User: The target is a ParE-like toxin domain-containing protein.

Target sequence: MTLSGNRIPLRIYIGATQILNRYRRGAVRPRRTYQHGYLSLRITHRWRLLSKDGGQHWEAMSHQRYNKELGV

Starting nanobody, numbered sequentially along the chain: QVQLQESGGGLVQPGSSLRLSCAASGFDFEFFNMHWVRQAPGKGPEWVSSISPSGGKTNYATSVKGRFSISRDNPSKTLYLQMNSLRPEDSAVYYCAASPNFSGSYTSGTFLYRGQGTQVTVSS

Co-folded model of the target and the binder:
Amino acid sequence: MTLSGNRIPLRIYIGATQILNRYRRGAVRPRRTYQHGYLSLRITHRWRLLSKDGGQHWEAMSHQRYNKELGV
Amino acid sequence: QVQLQESGGGLVQPGSSLRLSCAASGFDFEFFNMHWVRQAPGKGPEWVSSISPSGGKTNYATSVKGRFSISRDNPSKTLYLQMNSLRPEDSAVYYCAASPNFSGSYTSGTFLYRGQGTQVTVSS
Repeated sequence: MTLSGNRIPLRIYIGATQILNRYRRGAVRPRRTYQHGYLSLRITHRWRLLSKDGGQHWEAMSHQRYNKELGV
Repeated sequence: QVQLQESGGGLVQPGSSLRLSCAASGFDFEFFNMHWVRQAPGKGPEWVSSISPSGGKTNYATSVKGRFSISRDNPSKTLYLQMNSLRPEDSAVYYCAASPNFSGSYTSGTFLYRGQGTQVTVSS
């Protein structure tokens, strides 16, 4: 399982790693996105994790970019 | 309590080999790029090598390419540097460091965490 980020704050990257560790342990469940069935996890109100491959690779992104990824 | 603890340094003759280790704790090691940086007395820090979170990509400074090998073991949260054919100019304190996996910034150096270092001295 891998994580990347583009143009995100360092604190958000650290938070993302903690959430992915909890996900891997089964302590948190991802949501499936409505249109594409991707996996999604919330970092904060403004920051999201998205996996397009069933949880193998995750990308941390702004909520704004997340909505754009899902609208296409 | 993030900790990076280097070990394996020592005093050796030219042409010898050493293996450095760096034990990580207090952060999710497997999600970070890892690096070796060295600093000789009276000089600035010099980047030596980097490795991607999965271990699939490695890069080396020209001065060490072909002699040094970086590796990692994510289950044990440990970073390694195998140093072969050591030269006197390799003498330095060696530090391990971590950085986030930002796209396009694998080698550009905002190090989030750095260890205390281990001394390597190569002398006849």

Model: Every structure here, and every gain, loss or lack of effect, is computed rather than measured.

User: What does N101M in the binder's CDR3 do?

Model: N101M is predicted to impair binding severely. N101 hydrogen-bonds to the backbone of target L3, and through its own backbone to target G5 and Y13. Methionine may be too long here, but the design has no reliable pose to show why it suffers.

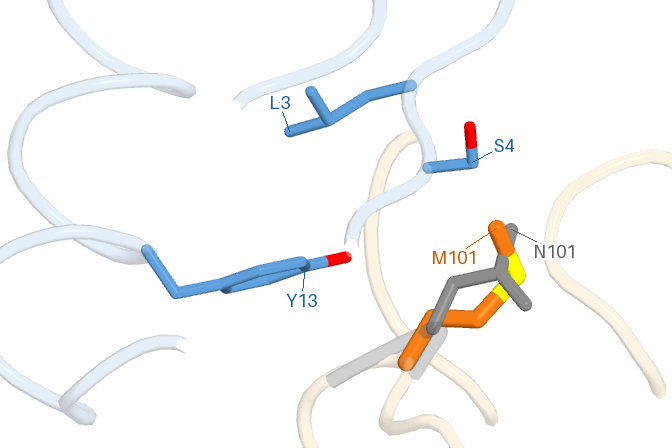
N101M beside target L3, S4 and Y13, with the old side chain gray, the new one orange and target residues blue. Here and below, any dashes link polar atoms that lie close in one sampled model; the text goes by what most predictions agree on, which may be fewer bonds.

User: What about D28V in CDR1?

Model: D28V is expected to enhance affinity and becomes the running best. Aspartate hydrogen-bonds to T17 and N21 on the target helix; valine rests against both, and binder F31 gains contact with target T2. A small nonpolar group may be easier to bury here than a charge.

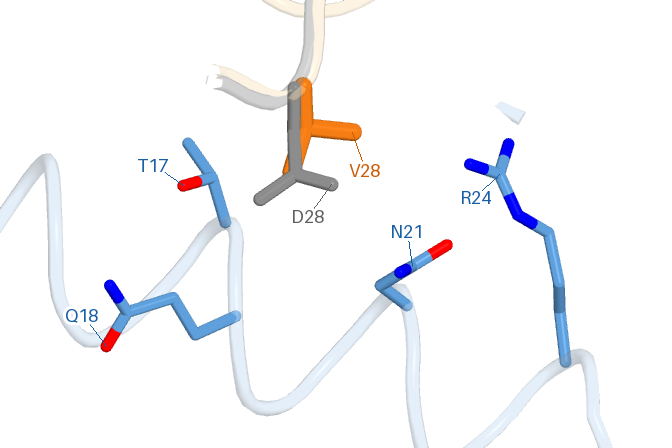
D28V with target T17, Q18, N21 and R24.

User: Keeping V28, what does N101P do?

Model: N101P leaves predicted binding about the same and is not kept. Proline gives up the hydrogen bonds to target L3, G5 and Y13 but still lies against Y13. Those bonds may be dispensable, or proline's rigidity may offset their loss.

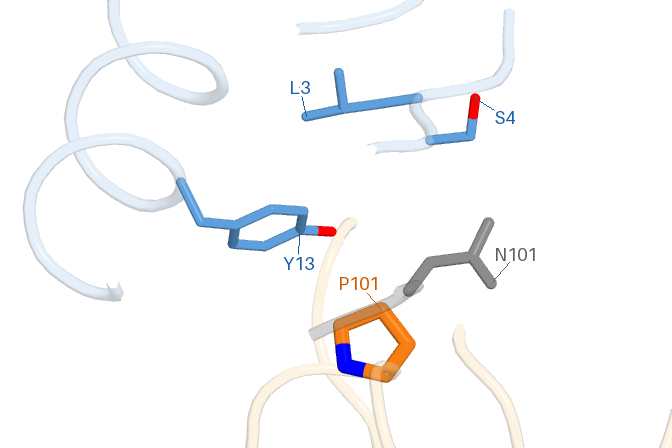
N101P near target L3, S4 and Y13.

User: And F31W in CDR1?

Model: F31W is strongly disfavored by the calculation. Tryptophan still meets target M1, L3, T17 and L20, but loses T2 and the backbone hydrogen bond to Y13. The binder shifts, its S105 bonding to target G5, N6 and R7 while its N101 releases target L3. The larger ring probably cannot sit as phenylalanine does.

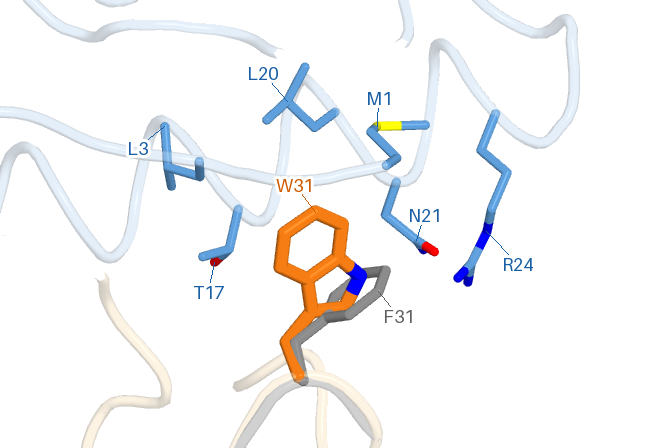
F31W with target M1, L3, T17, L20, N21 and R24, the old binder overlaid on the new pose.

User: How does F32Y fare?

Model: F32Y is about neutral in the calculation, so F32 stays. Either ring touches target Y13 and T17, suggesting that the added hydroxyl is accommodated but contributes little.

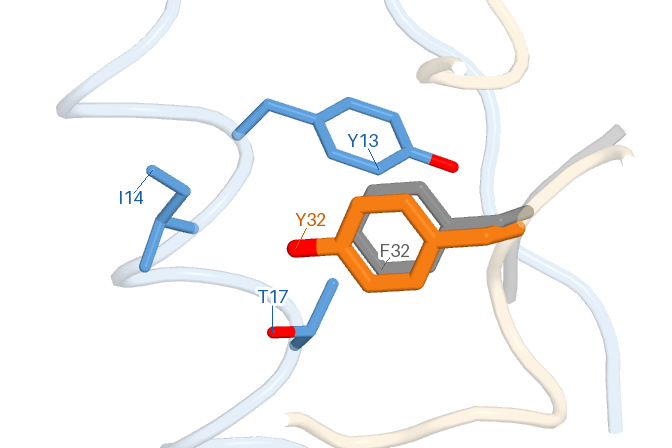
F32Y beside target Y13, I14 and T17.

User: What about V28L together with G104S?

Model: The pair is expected to reduce affinity sharply. Beforehand, V28 touches target T17 and N21, while G104 has no stable partner; afterwards, the binder cannot be placed reliably. Leucine's bulk or the loss of glycine's flexibility could be responsible, and this design cannot separate them.

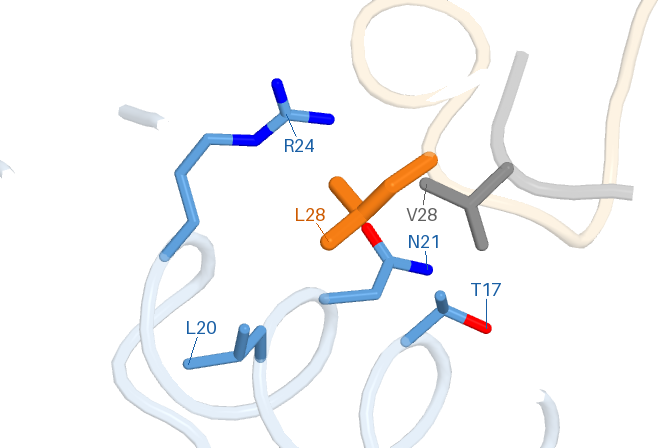
V28L with target T17, L20, N21 and R24.

User: What happens with F32H?

Model: F32H is predicted to impair binding greatly. Histidine keeps touching target Y13 and hydrogen-bonds to it, but leaves T17. The binder moves: its F102 and L112 gain contacts, while its F31 loses target T2, L3 and the bond to Y13. A smaller, polar ring may support neighboring F31 poorly.

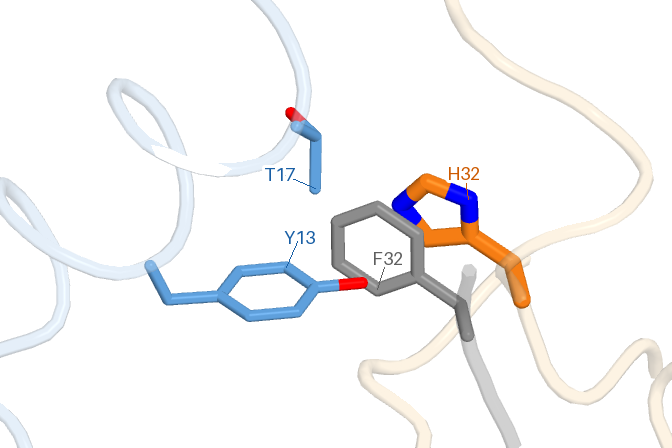
F32H next to target Y13 and T17.

User: And G104I with S105Y in CDR3?

Model: This pair is predicted to improve binding and joins V28 in the running best. Neither original residue holds a steady contact, whereas Y105 lies against target R7 and I104 grazes it. Binder F31, F32 and P100 lose target T2, T17 and L10, respectively. An aromatic ring against arginine is plausible chemistry, but neither replacement can be credited alone.

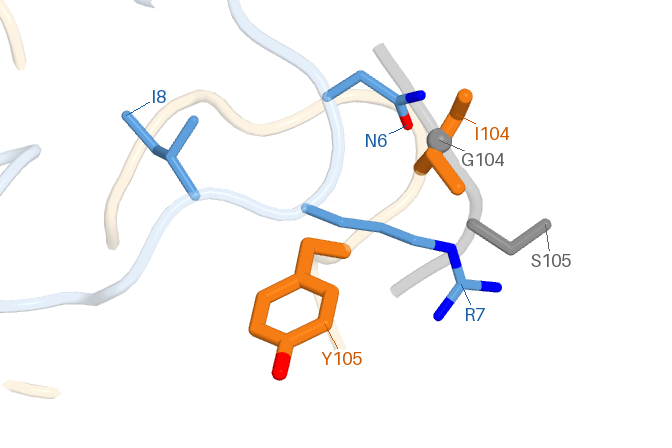
G104I and S105Y with target N6, R7 and I8.

User: From there, what do P100L and F102V do together?

Model: The calculation strongly disfavors them. L100 adds target L10 to proline's Y13 contact, but V102 loses phenylalanine's hold on target I8 and Y13, and binder N101 loses its backbone bond to Y13. Removing either the proline's constraint or the aromatic ring could be costly.

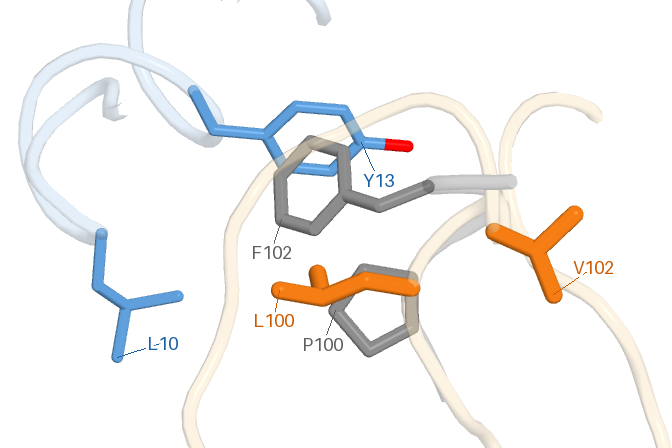
P100L and F102V near target L10 and Y13, the old binder overlaid on the new pose.

User: What does N101P do in this running best?

Model: Here N101P is expected to reduce affinity. Proline exchanges a backbone hydrogen bond to target Y13 for simple contact with it. Since the same replacement is neutral earlier, the loop carrying I104 and Y105 may tolerate stiffening less well.

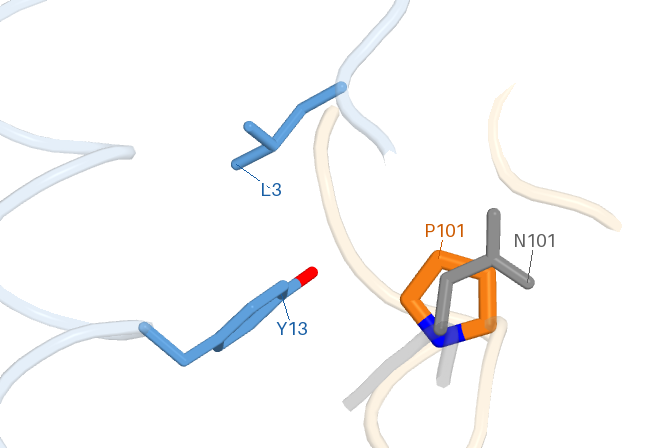
N101P beside target L3 and Y13.

User: How about P100K?

Model: P100K is predicted to impair binding severely. Proline sits against target Y13, while the lysine design yields no trustworthy pose. A long, charged side chain may suit that aromatic surface poorly, or the loop may need proline's shape.

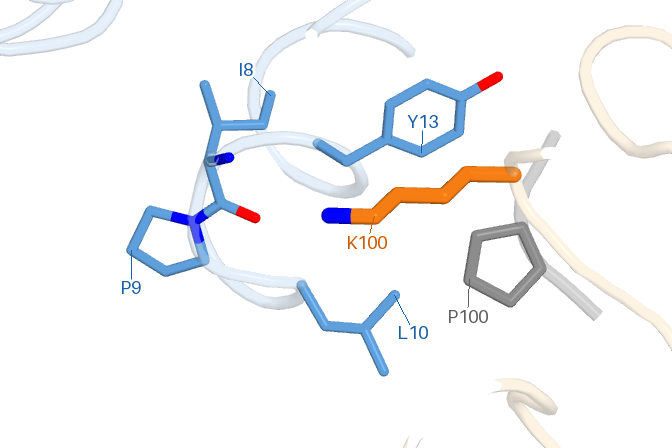
P100K with target I8, P9, L10 and Y13.

User: And F102R?

Model: F102R is heavily disfavored by the calculation. Phenylalanine touches target I8 and Y13, but arginine finds no lasting partner, probably because the patch is largely nonpolar. Among other changes, binder V28 loses target T17, and binder K77 nears the similarly positive target R24.

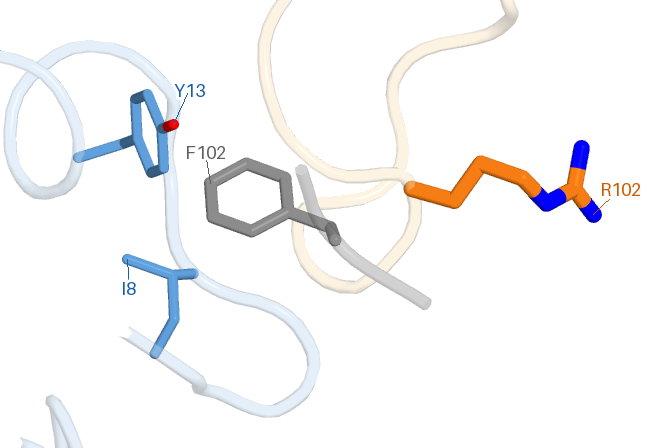
F102R near target I8 and Y13.

User: What does F32L do?

Model: F32L is expected to reduce affinity greatly. Leucine still touches target Y13, but binder F31 loses its backbone bond to that residue, binder V28 leaves target T17, and binder K77 again approaches target R24. Hydrophobicity alone seems insufficient; a flat ring may help position CDR1.

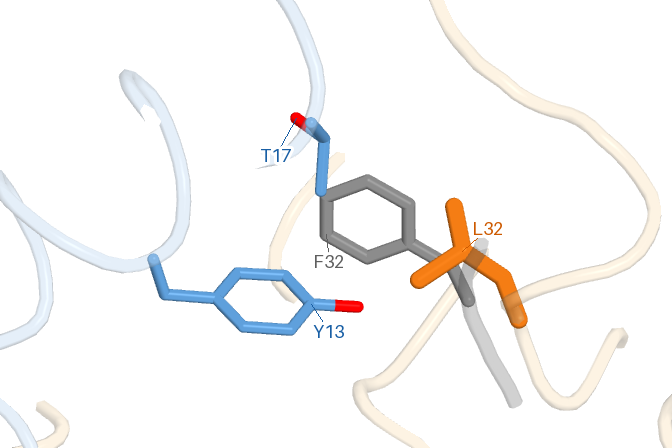
F32L beside target Y13 and T17.

User: What about E30D in CDR1?

Model: E30D is favored by the calculation and enters the running best. Glutamate both leans on target R24 and forms a salt bridge with it; aspartate keeps only the bridge. The shorter side chain may pair the charges while sacrificing less freedom of motion, though the contacts alone do not explain the gain.

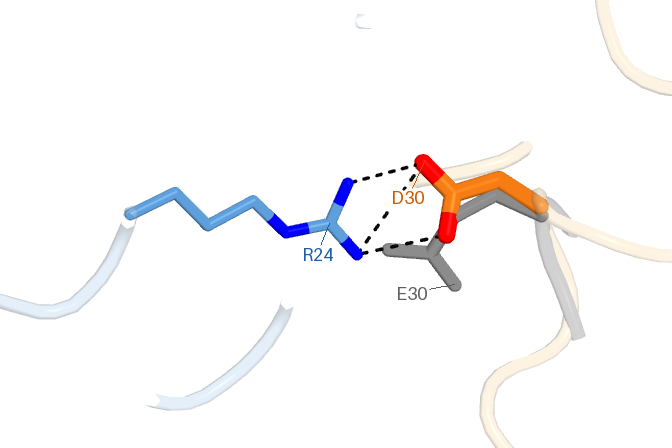
E30D with target R24.

User: With D30 in place, how does F102N fare?

Model: F102N is predicted to impair binding. In the running best, F102 now reaches target L3, S4, G5, I8 and Y13, whereas asparagine only brushes the last three. Binder I104 also loses target L10 and Y13. New hydrogen bonds from binder N101 and S103 to the target backbone apparently cannot replace the ring's packing.

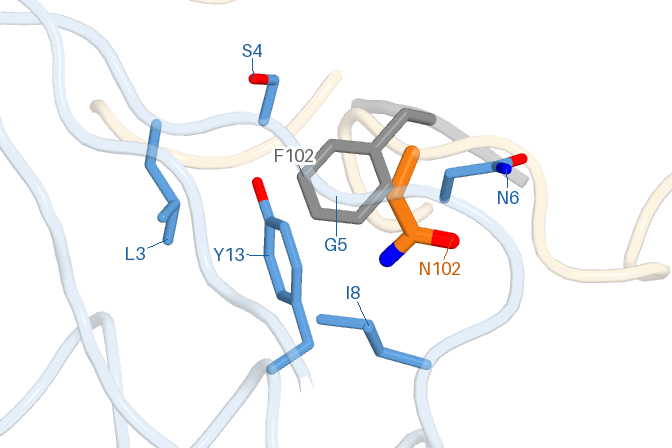
F102N among target L3, S4, G5, N6, I8 and Y13.

User: And F102L?

Model: F102L is expected to reduce affinity. Leucine holds none of the ring's contacts steadily, and binder Y105 loses its backbone hydrogen bond with target I8. The site seems to need phenylalanine's shape as well as its nonpolar character.

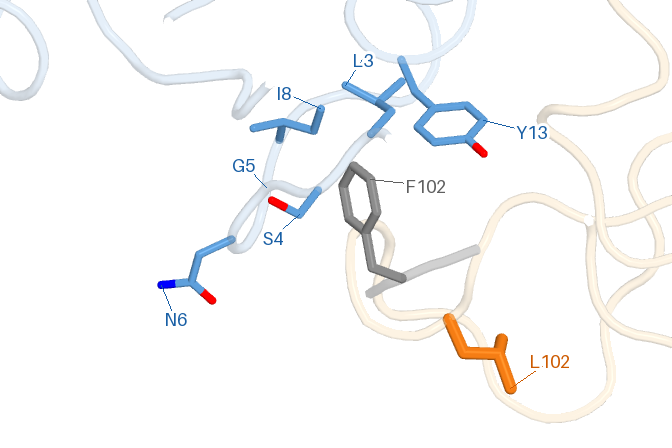
F102L with target L3, S4, G5, N6, I8 and Y13.

User: What happens with F32E?

Model: The calculation disfavors F32E. Glutamate retains contact with target Y13 and adds a hydrogen bond, but binder F31 and N101 lose their backbone bonds to Y13, and binder V28 leaves target Q18. The carboxylate may compete with the binder's own backbone for that tyrosine.

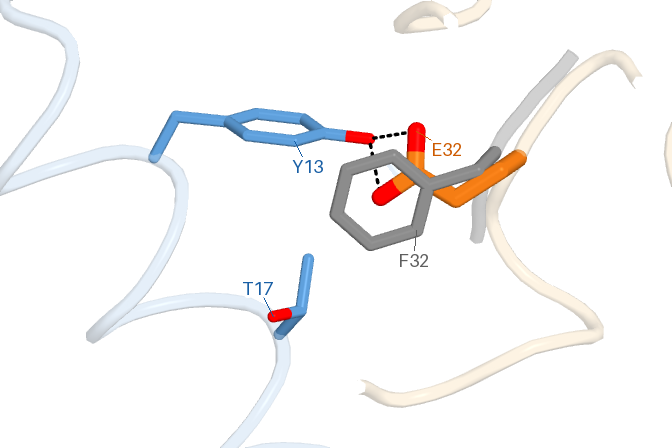
F32E next to target Y13 and T17.

User: How about F102T with L112F?

Model: Together they are predicted to impair binding sharply. F102's contacts from target L3 to Y13 vanish, as does L112's with target L10, and neither new residue settles on the target. Binder S103 also loses its backbone bond with target R7. Losing the ring at 102 fits the other designs, but the share due to L112F is unknown.

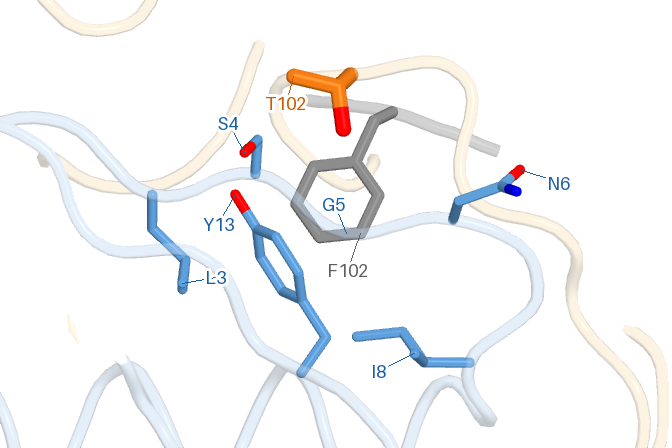
F102T near target L3, S4, G5, N6, I8 and Y13.

User: What does F31V do?

Model: F31V is expected to reduce affinity greatly. Valine touches target M1, T2 and L3, but misses T17 and L20 on the helix, and the backbone bonds from binder positions 31 and 101 to target Y13 disappear. It seems too short to bridge the target's N-terminus and helix.

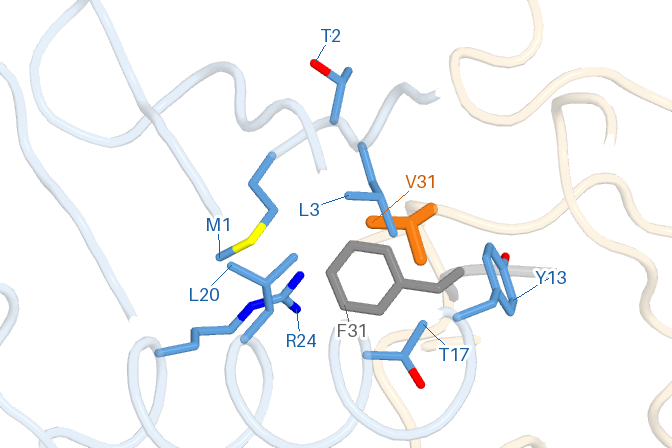
F31V with target M1, T2, L3, Y13, T17, L20 and R24.

User: Which design is best overall?

Model: The one carrying D28V, E30D, G104I and S105Y. It is predicted to bind far better than the start, with a confidently modelled interface.

Final sequence: QVQLQESGGGLVQPGSSLRLSCAASGFVFDFFNMHWVRQAPGKGPEWVSSISPSGGKTNYATSVKGRFSISRDNPSKTLYLQMNSLRPEDSAVYYCAASPNFSIYYTSGTFLYRGQGTQVTVSS

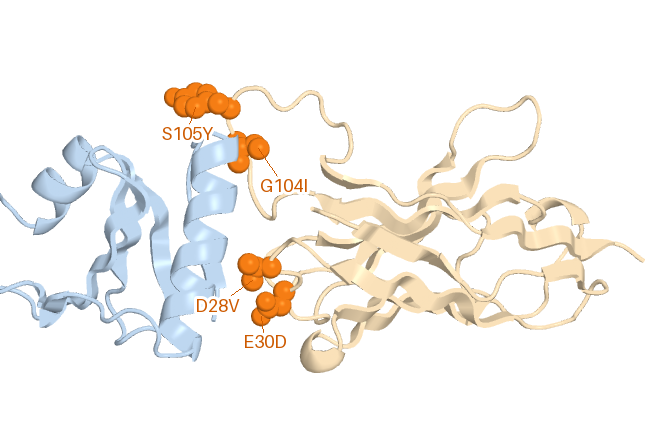
The whole final complex, with the target pale blue, the binder pale orange and side chains that differ from the start as orange spheres.

User: What does this target want from a binder?

Model: The predictions favor closely fitted rings around target Y13. Binder F31 spans the target's N-terminus and helix, where both a larger and a smaller side chain fare much worse. Binder F102 covers target L3, I8 and Y13, and no tested substitute matches it. Binder position 32 accepts phenylalanine or tyrosine. Keeping binder P100 and N101 is also favored, along with the backbone hydrogen bonds to target Y13.

Around that core, the calculation prefers a compact nonpolar valine at binder 28, against target T17, Q18 and N21, and a short acid at binder 30, facing target R24. Binder I104 and Y105 are favored as a pair: in the final model, the isoleucine meets target I8, L10 and Y13, and the tyrosine lies along target R7, I8 and P9.

The predictions argue against aliphatic, charged or small polar replacements for binder F32 and F102, and against long side chains such as lysine at 100 or methionine at 101. An extra hydrogen bond does not appear to compensate for disturbing the aromatic core.